# Nanobody mutations against a Phocaeicola vulgatus DNA repair and recombination domain protein

Target sequence: MFPGKIKKNKEDTKKVSFRLFKEGMKVKEIAEFRELTTGTISNHLLHYVRTGDIKLQELVDQEKINYITAHLQKFSSLPQGVKEIKEKLGEYTSYDEIRFVFEAYKKHIPA

Starting nanobody, numbered sequentially along the chain: QVQLVESGGGLVQPGRSLRLSCAASGYSGPLILLAWYRQAPGKQRELVASILSNGRTNYADSVKGRFTISRDNGKNTVYLQMNSLKPEDTAVYYCNVNLTPYWGQGTQVTVSS

Backbone model:
Amino acid sequence: MFPGKIKKNKEDTKKVSFRLFKEGMKVKEIAEFRELTTGTISNHLLHYVRTGDIKLQELVDQEKINYITAHLQKFSSLPQGVKEIKEKLGEYTSYDEIRFVFEAYKKHIPA
Amino acid sequence: QVQLVESGGGLVQPGRSLRLSCAASGYSGPLILLAWYRQAPGKQRELVASILSNGRTNYADSVKGRFTISRDNGKNTVYLQMNSLKPEDTAVYYCNVNLTPYWGQGTQVTVSS
Repeated sequence: MFPGKIKKNKEDTKKVSFRLFKEGMKVKEIAEFRELTTGTISNHLLHYVRTGDIKLQELVDQEKINYITAHLQKFSSLPQGVKEIKEKLGEYTSYDEIRFVFEAYKKHIPA
Repeated sequence: QVQLVESGGGLVQPGRSLRLSCAASGYSGPLILLAWYRQAPGKQRELVASILSNGRTNYADSVKGRFTISRDNGKNTVYLQMNSLKPEDTAVYYCNVNLTPYWGQGTQVTVSS
């Protein structure tokens, strides 16, 4: 049975997305189920990537991680956001894939 | 498939130096981002230093000016020169390639006060 009202606490909403992801749902499926955007679900899961509860490779293939990282190093300074990176990389990689890799990259090369 | 072998650790007195090495084998892609992490007992693994294939580096604040990361472009090897060692640097040191989830056994660095 679906629970009653969902609490408006940010931590509670992120945990719901995380549990659905670990049960095998893809980001798009979670977004549809929860009636949220894929960007919102990606931000929820990013929290758990930062804590180590989700490995980056669960969200992005290693070949795409390498591709994105190789192109990120070509920027003379850290890009302001994912849109700037997406414009350089084109259709091979999605906004969400770039977002996940960019967050890990920033930990290693913050400037 | 990927194998990371860290070496060069040891027991040293404060103020001394060590040089760590990490050999990566079985990795079929380019070595773009190389990093050293460390983990002290009871603590989370933390980033120590990073180096990109273009030579750009970054260091944790706690090691700036004392540690130098380097890489051999002709080999699958990353190094960490650790000078002016402090007891706080005591940890197992690990290397990483391209943000992969593969970790070696690490190399123990112990700085006894």

All structures and outcomes here are computational predictions, not assay results.

## Variant 1

Problem: The starting nanobody is the first baseline, meaning the best design so far. Its CDR3 residue Pro101 packs against target Gln57. True or false: P101D is predicted to cost it some binding.

Solution: False; it gains predicted binding. Asp101 keeps the Gln57 contact and forms a salt bridge with target Lys55, a charge pairing that probably explains the gain. This variant becomes the baseline.

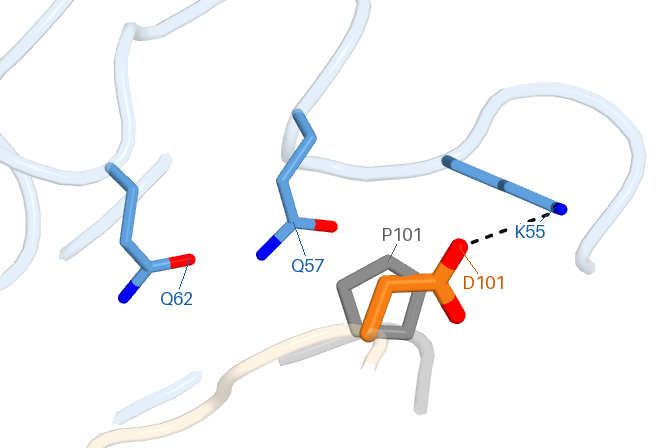
P101D near target Lys55, Gln57 and Gln62, with the old side chain gray, the new one orange and target residues blue. Only one of the repeated predictions is pictured each time, with dashes for its possible hydrogen bonds; the text counts only contacts that most of the models share.

## Variant 2

Problem: In CDR2, Asn58 hydrogen-bonds to the backbone of target His108 and packs against His108 and Pro110; Asp101 pairs with target Lys55. Determine whether N58S with D101W retains, exceeds or falls short of the baseline's predicted binding.

Solution: It falls short. Trp101 lies against target Lys55 and Gln57 but has no charge to offer, while the shorter Ser58 loses the hydrogen bond. Either loss could be responsible.

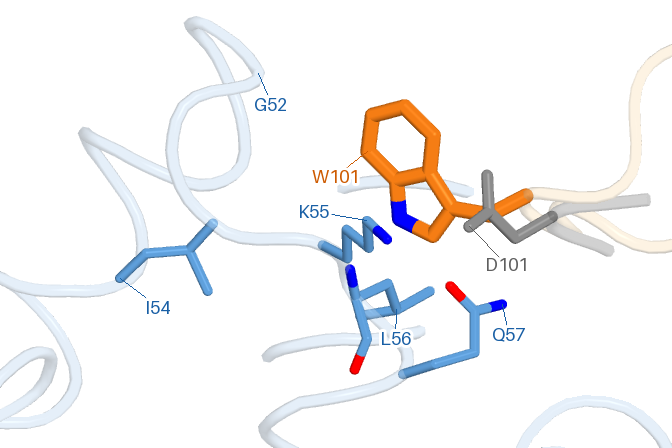
D101W near target Lys55, Leu56 and Gln57.

## Variant 3

Problem: CDR2's Arg56 hydrogen-bonds to the backbone of target Ala111, and Asp101 pairs with target Lys55. What happens to predicted binding with R56Q and D101V?

Solution: It gets much weaker. Gln56 only grazes target Ile109, and Val101 keeps just the Gln57 contact. Losing the hydrogen bond and salt bridge together is the likely cause.

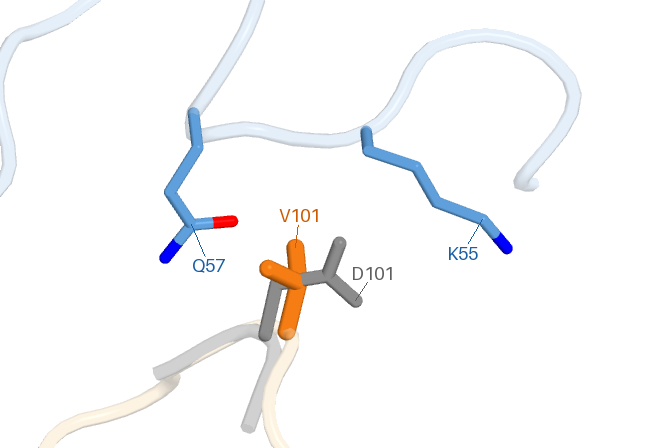
D101V near target Lys55 and Gln57.

## Variant 4

Problem: CDR1's Ile32 rests on target Thr69, Ala70 and Gln73, and CDR2's Asn54 hydrogen-bonds to the Gln73 backbone. In your opinion, do I32W and N54T push predicted affinity up or down?

Solution: Down, sharply. No reliable bound arrangement emerges. Tryptophan may be too large against this target helix, though its effect cannot be separated from the threonine's.

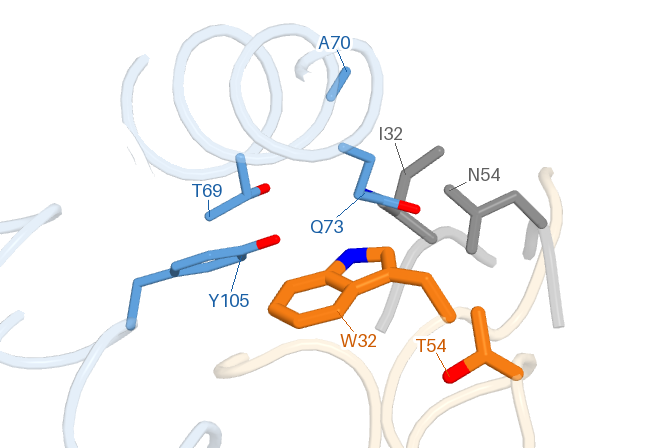
I32W and N54T near target Thr69, Ala70, Gln73 and Tyr105.

## Variant 5

Problem: In CDR2, Ser50 touches target His108 and hydrogen-bonds to its backbone, while Ser53 hydrogen-bonds to target Gln73. True or false: S50I with S53I would reduce predicted binding.

Solution: True, and by a lot. The nanobody can no longer be placed with confidence. Both mutations swap a small hydroxyl-bearing side chain for hydrophobic bulk, plausibly breaking bonds and crowding the interface.

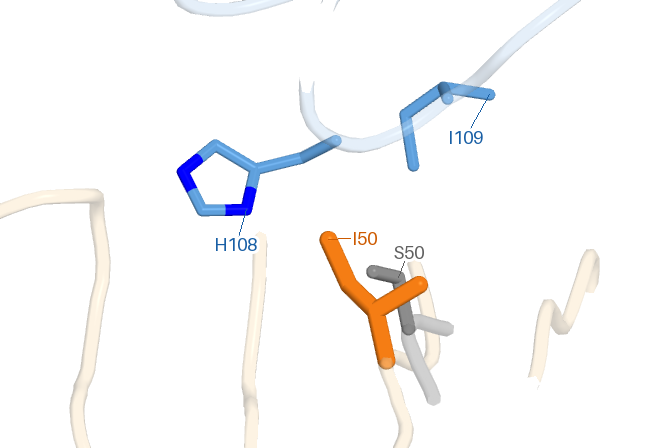
S50I near target His108 and Ile109.

## Variant 6

Problem: Asn54 bonds to the backbone of target Gln73, and CDR3's Thr100 packs against target Gln62. Does N54I with T100S retain, exceed or fall short of the baseline's modelled binding?

Solution: It exceeds it. Ile54 packs against Gln73 and bonds to it through its own backbone, while Ser100 makes little contact. Binder Leu99 now reaches target Ala104, and binder Arg56 bonds to the backbone of target Ser76. Better packing may explain the gain, but neither mutation can be credited alone. Both enter the baseline.

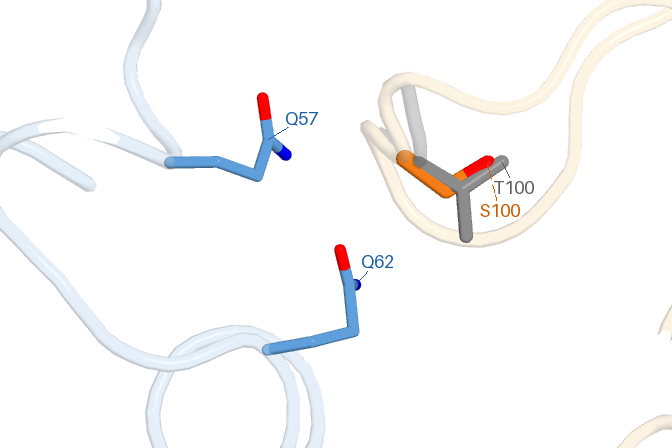
T100S near target Gln57 and Gln62.

## Variant 7

Problem: Ser100 only brushes target Gln57 and Gln62, and Asp101 pairs with target Lys55. What happens to predicted binding if we go with S100G and D101E?

Solution: It improves. Glu101 keeps the salt bridge and the Gln57 contact, and Gly100 remains peripheral. The contacts do not explain the gain, though a longer acid or a more flexible loop might. Both mutations carry forward.

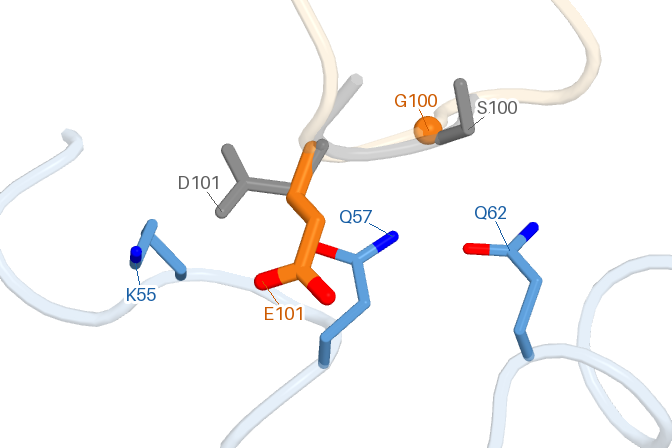
S100G and D101E near target Lys55, Gln57 and Gln62.

## Variant 8

Problem: CDR1's Leu33 nestles against target Thr69, His108 and Ile109. Would you expect L33K to push computed affinity up or down?

Solution: Far down. The modelled docking becomes uncertain. Lysine probably brings a charge into a largely nonpolar site that cannot compensate for it.

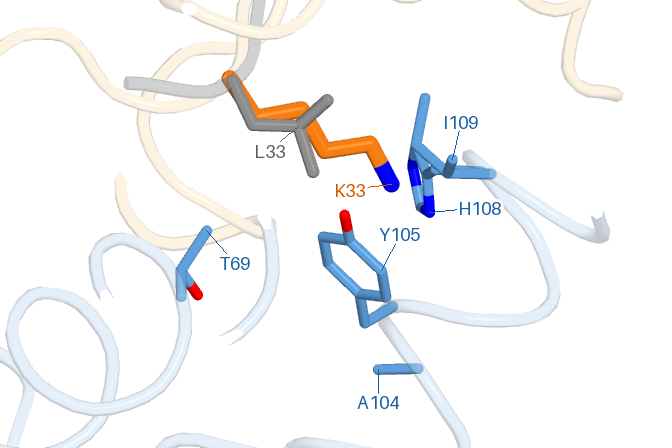
L33K, laid onto the baseline's pose, near target Thr69, His108 and Ile109.

## Variant 9

Problem: Gly100 makes only glancing contact with target Gln57 and Gln62. True or false: G100T would cost the nanobody some predicted binding.

Solution: True, predicted binding drops. Thr100 adds no firm contact, and neighboring Leu99 loses target Ala104, a contact also missing when threonine was here before. Branching close to the backbone may keep the loop from settling.

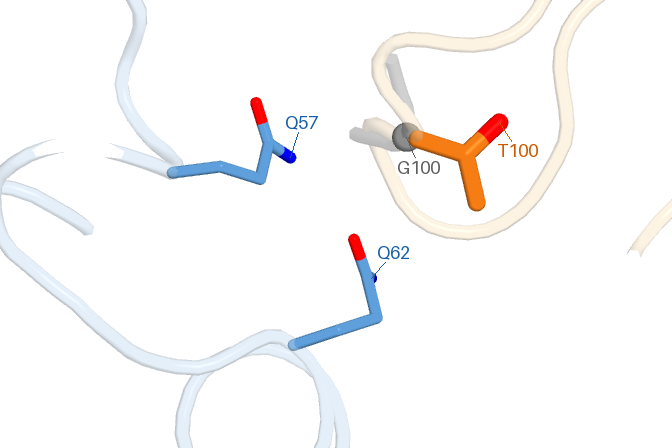
G100T near target Gln57 and Gln62.

## Variant 10

Problem: Ala35, in CDR1, just reaches target His108. Determine whether A35I retains, exceeds or falls short of the baseline's predicted binding.

Solution: It falls short. Ile35 packs against His108, but binder Leu33 and Ser50 stop doing so. The larger side chain seems to gain its contact at its neighbors' expense.

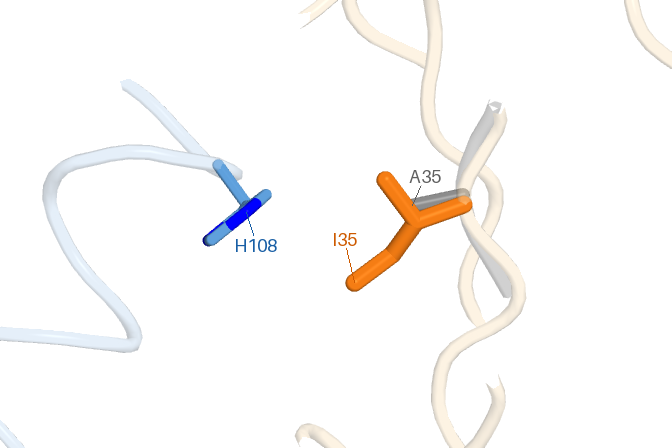
A35I near target His108.

## Variant 11

Problem: Ile32 lies on target Asn66, Thr69 and Ala70, and Ser50 bonds to the backbone of target His108. What happens to modelled binding with I32L and S50N?

Solution: It weakens greatly, leaving no trustworthy complex. Both mutations look mild, so a close steric fit may matter at one or both positions.

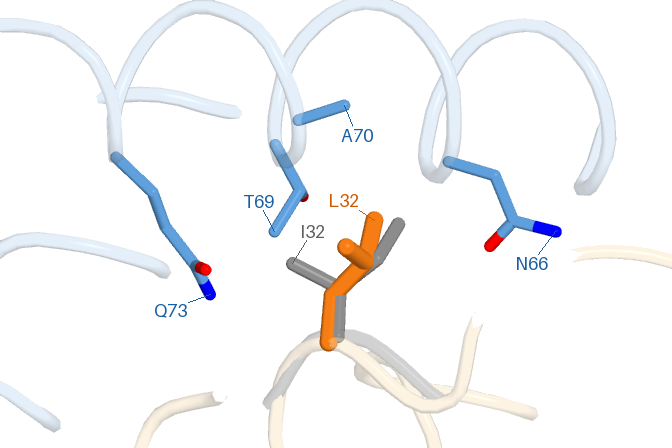
I32L near target Asn66, Thr69, Ala70 and Gln73.

## Variant 12

Problem: In the current baseline, Arg56 packs against target Ile109. Do you think R56Y moves predicted affinity up or down?

Solution: Down. Tyr56 touches target Ile109 and Pro110, but binder Leu52 loses its contact with Ile109. The rigid ring may disturb packing that flexible arginine allows.

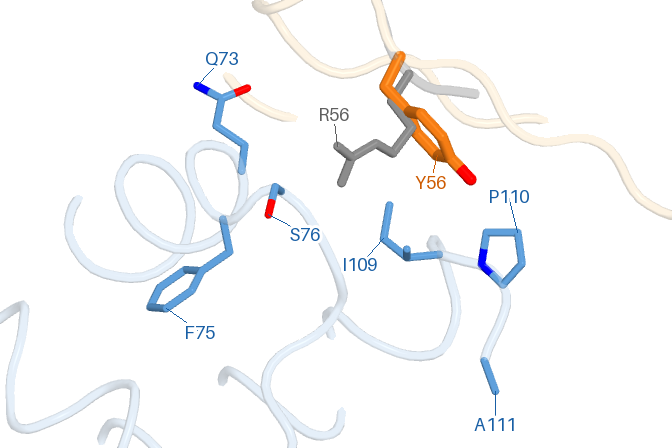
R56Y near target Ser76, Ile109, Pro110 and Ala111.

## Variant 13

Problem: CDR2's Leu52 fits against target Gln73, Tyr105 and Ile109, and Arg56 also touches Ile109. True or false: L52I with R56Y would lower predicted binding.

Solution: True, severely. No dependable binding mode is found. R56Y alone does less harm, which suggests that isoleucine's different branching fits poorly at position 52, at least alongside Tyr56.

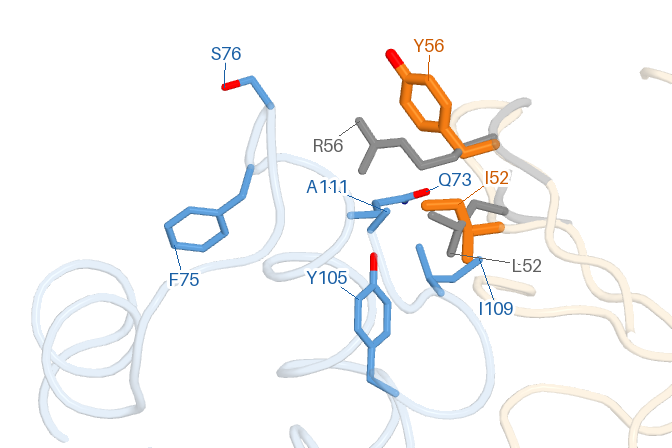
L52I and R56Y, laid onto the baseline's pose, near target Gln73, Tyr105 and Ile109.

## Variant 14

Problem: CDR1's Tyr27 has no consistent target contact, while Ser53 bonds to target Gln73 through both backbone and side chain. Does Y27W with S53L retain, exceed or fall short of the baseline's computed binding?

Solution: It falls short. Trp27 reaches target Gln62, but Leu53 loses the bonds to Gln73. The new packing apparently fails to make up for them.

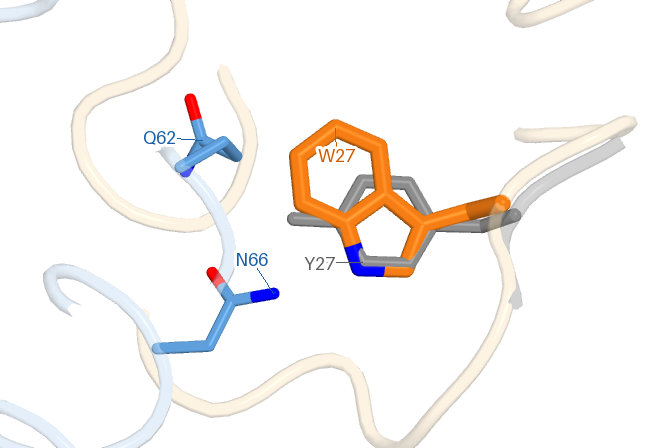
Y27W near target Gln62 and Asn66.

## Variant 15

Problem: Leu33 contacts target Thr69, His108 and Ile109, and Gly100 skims target Gln57 and Gln62. What do L33I and G100Q do to predicted binding?

Solution: It gets much weaker. Gln100 packs against Gln62, but Ile33 keeps only His108. Binder Leu52 also loses target Tyr105, and binder Asn58 stops packing against His108. This points to a shape mismatch at position 33, although Gln100 may contribute.

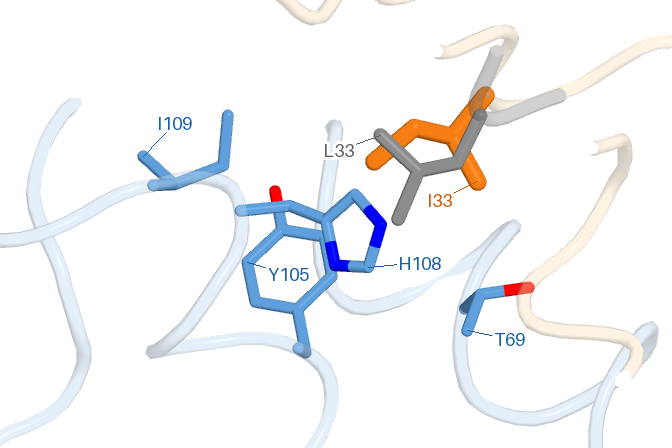
L33I near target Thr69, Tyr105, His108 and Ile109.

## Variant 16

Problem: Ser53 bonds to target Gln73, while CDR3's Asn98 packs against target Asn66 and uses its backbone to bond to Gln62. Would you say S53A and N98M push modelled affinity up or down?

Solution: Down, a long way. Met98 preserves both contacts, but Ala53 and neighboring Ile54 lose their bonds to Gln73, and binder Ile32 slips off Asn66. The lost bonds are a plausible cause, though neither mutation is tested alone.

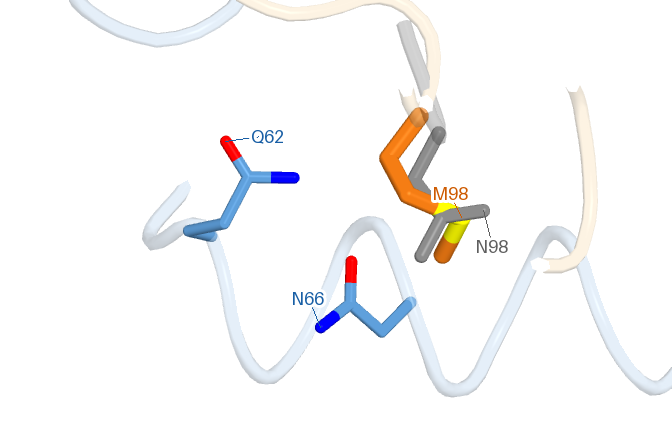
N98M near target Gln62 and Asn66.

## Variant 17

Problem: Ser50 bonds to the backbone of target His108, and Leu52 packs against target Gln73, Tyr105 and Ile109. True or false: S50D with L52G would cost predicted binding.

Solution: True, and the loss is large. The nanobody's placement becomes unreliable. Glycine presumably leaves a cavity, while aspartate may put a charge beside a backbone carbonyl.

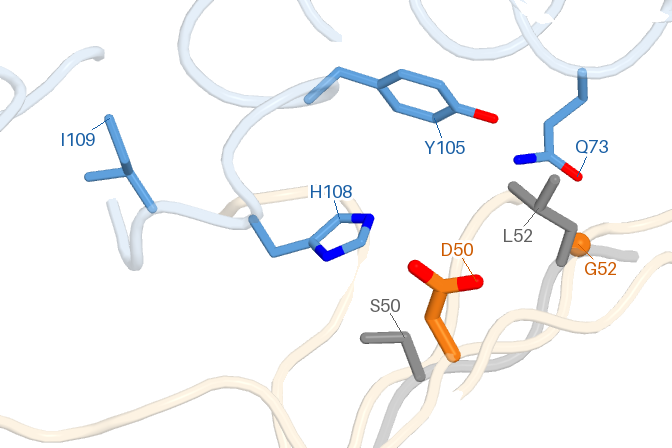
S50D and L52G near target Gln73, Tyr105, His108 and Ile109.

## Variant 18

Problem: Ser53 bonds to target Gln73, and Asn98 contacts target Gln62 and Asn66. Determine whether S53Y with N98S retains, exceeds or falls short of the baseline's predicted binding.

Solution: It falls short. Tyr53 hardly meets Gln73. Ser98 keeps the backbone bond to Gln62, but both it and binder Ile32 lose Asn66. Either set of lost contacts could account for the decline.

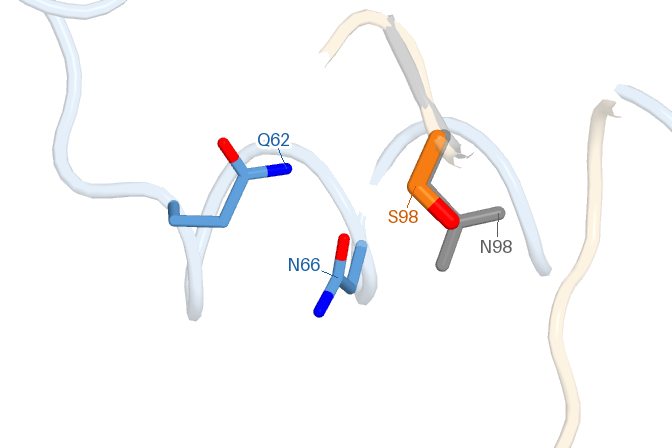
N98S near target Gln62 and Asn66.

## Variant 19

Problem: Glu101 forms a salt bridge with target Lys55 and packs against target Gln57. What happens to predicted binding with E101T?

Solution: It weakens greatly. Thr101 keeps the Gln57 contact but loses the salt bridge. As a lone mutation, this is strong evidence that the model favors a negative charge here.

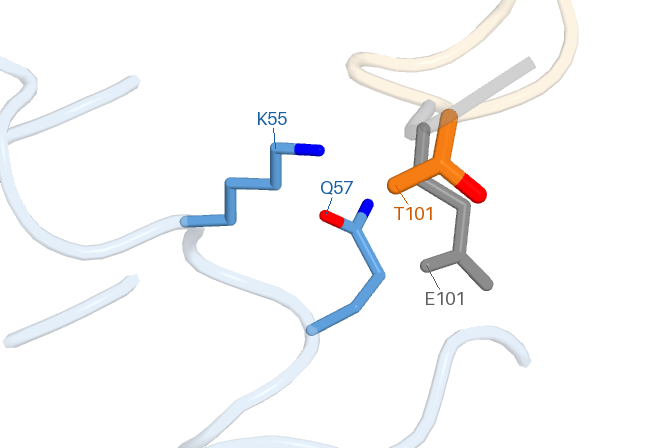
E101T near target Lys55 and Gln57.

## What this target wants

The best design is variant 7, which differs from the start by N54I, T100G and P101E. Its interface is modelled confidently, and its predicted binding is far better than the start's.

Final nanobody: QVQLVESGGGLVQPGRSLRLSCAASGYSGPLILLAWYRQAPGKQRELVASILSIGRTNYADSVKGRFTISRDNGKNTVYLQMNSLKPEDTAVYYCNVNLGEYWGQGTQVTVSS

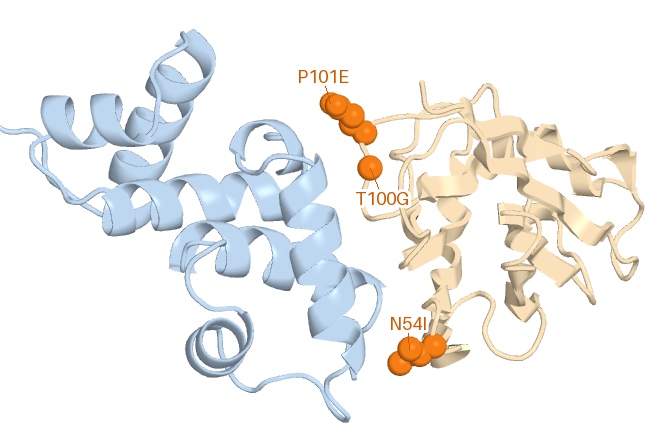
The final complex, with the target pale blue, the nanobody pale orange and side chains that differ from the start as orange spheres.

Around target His108 and Ile109, the predictions favor a close, largely nonpolar fit, with leucine at binder positions 33 and 52, small Ala35 and Ser50, and Asn58 joining Ser50 in bonding to the target backbone. Arg56 is preferred to tyrosine beside them. Binder Tyr37, Leu47 and Leu99 also contact His108, but no variant tests them.

Along the target helix from Gln62 to Gln73, the predictions favor binder Ile32 for packing, Ser53 for hydrogen bonding, and Asn98 and Ile54 for both, though all this evidence comes from paired mutations. Opposite target Lys55, they favor an acid at binder position 101, best as glutamate preceded by glycine.

The changes to avoid, by these predictions, are removing that acid, adding charge at position 33, adding bulk at 35 or 50, giving up Ser53's hydrogen bonds, and treating leucine and isoleucine as interchangeable.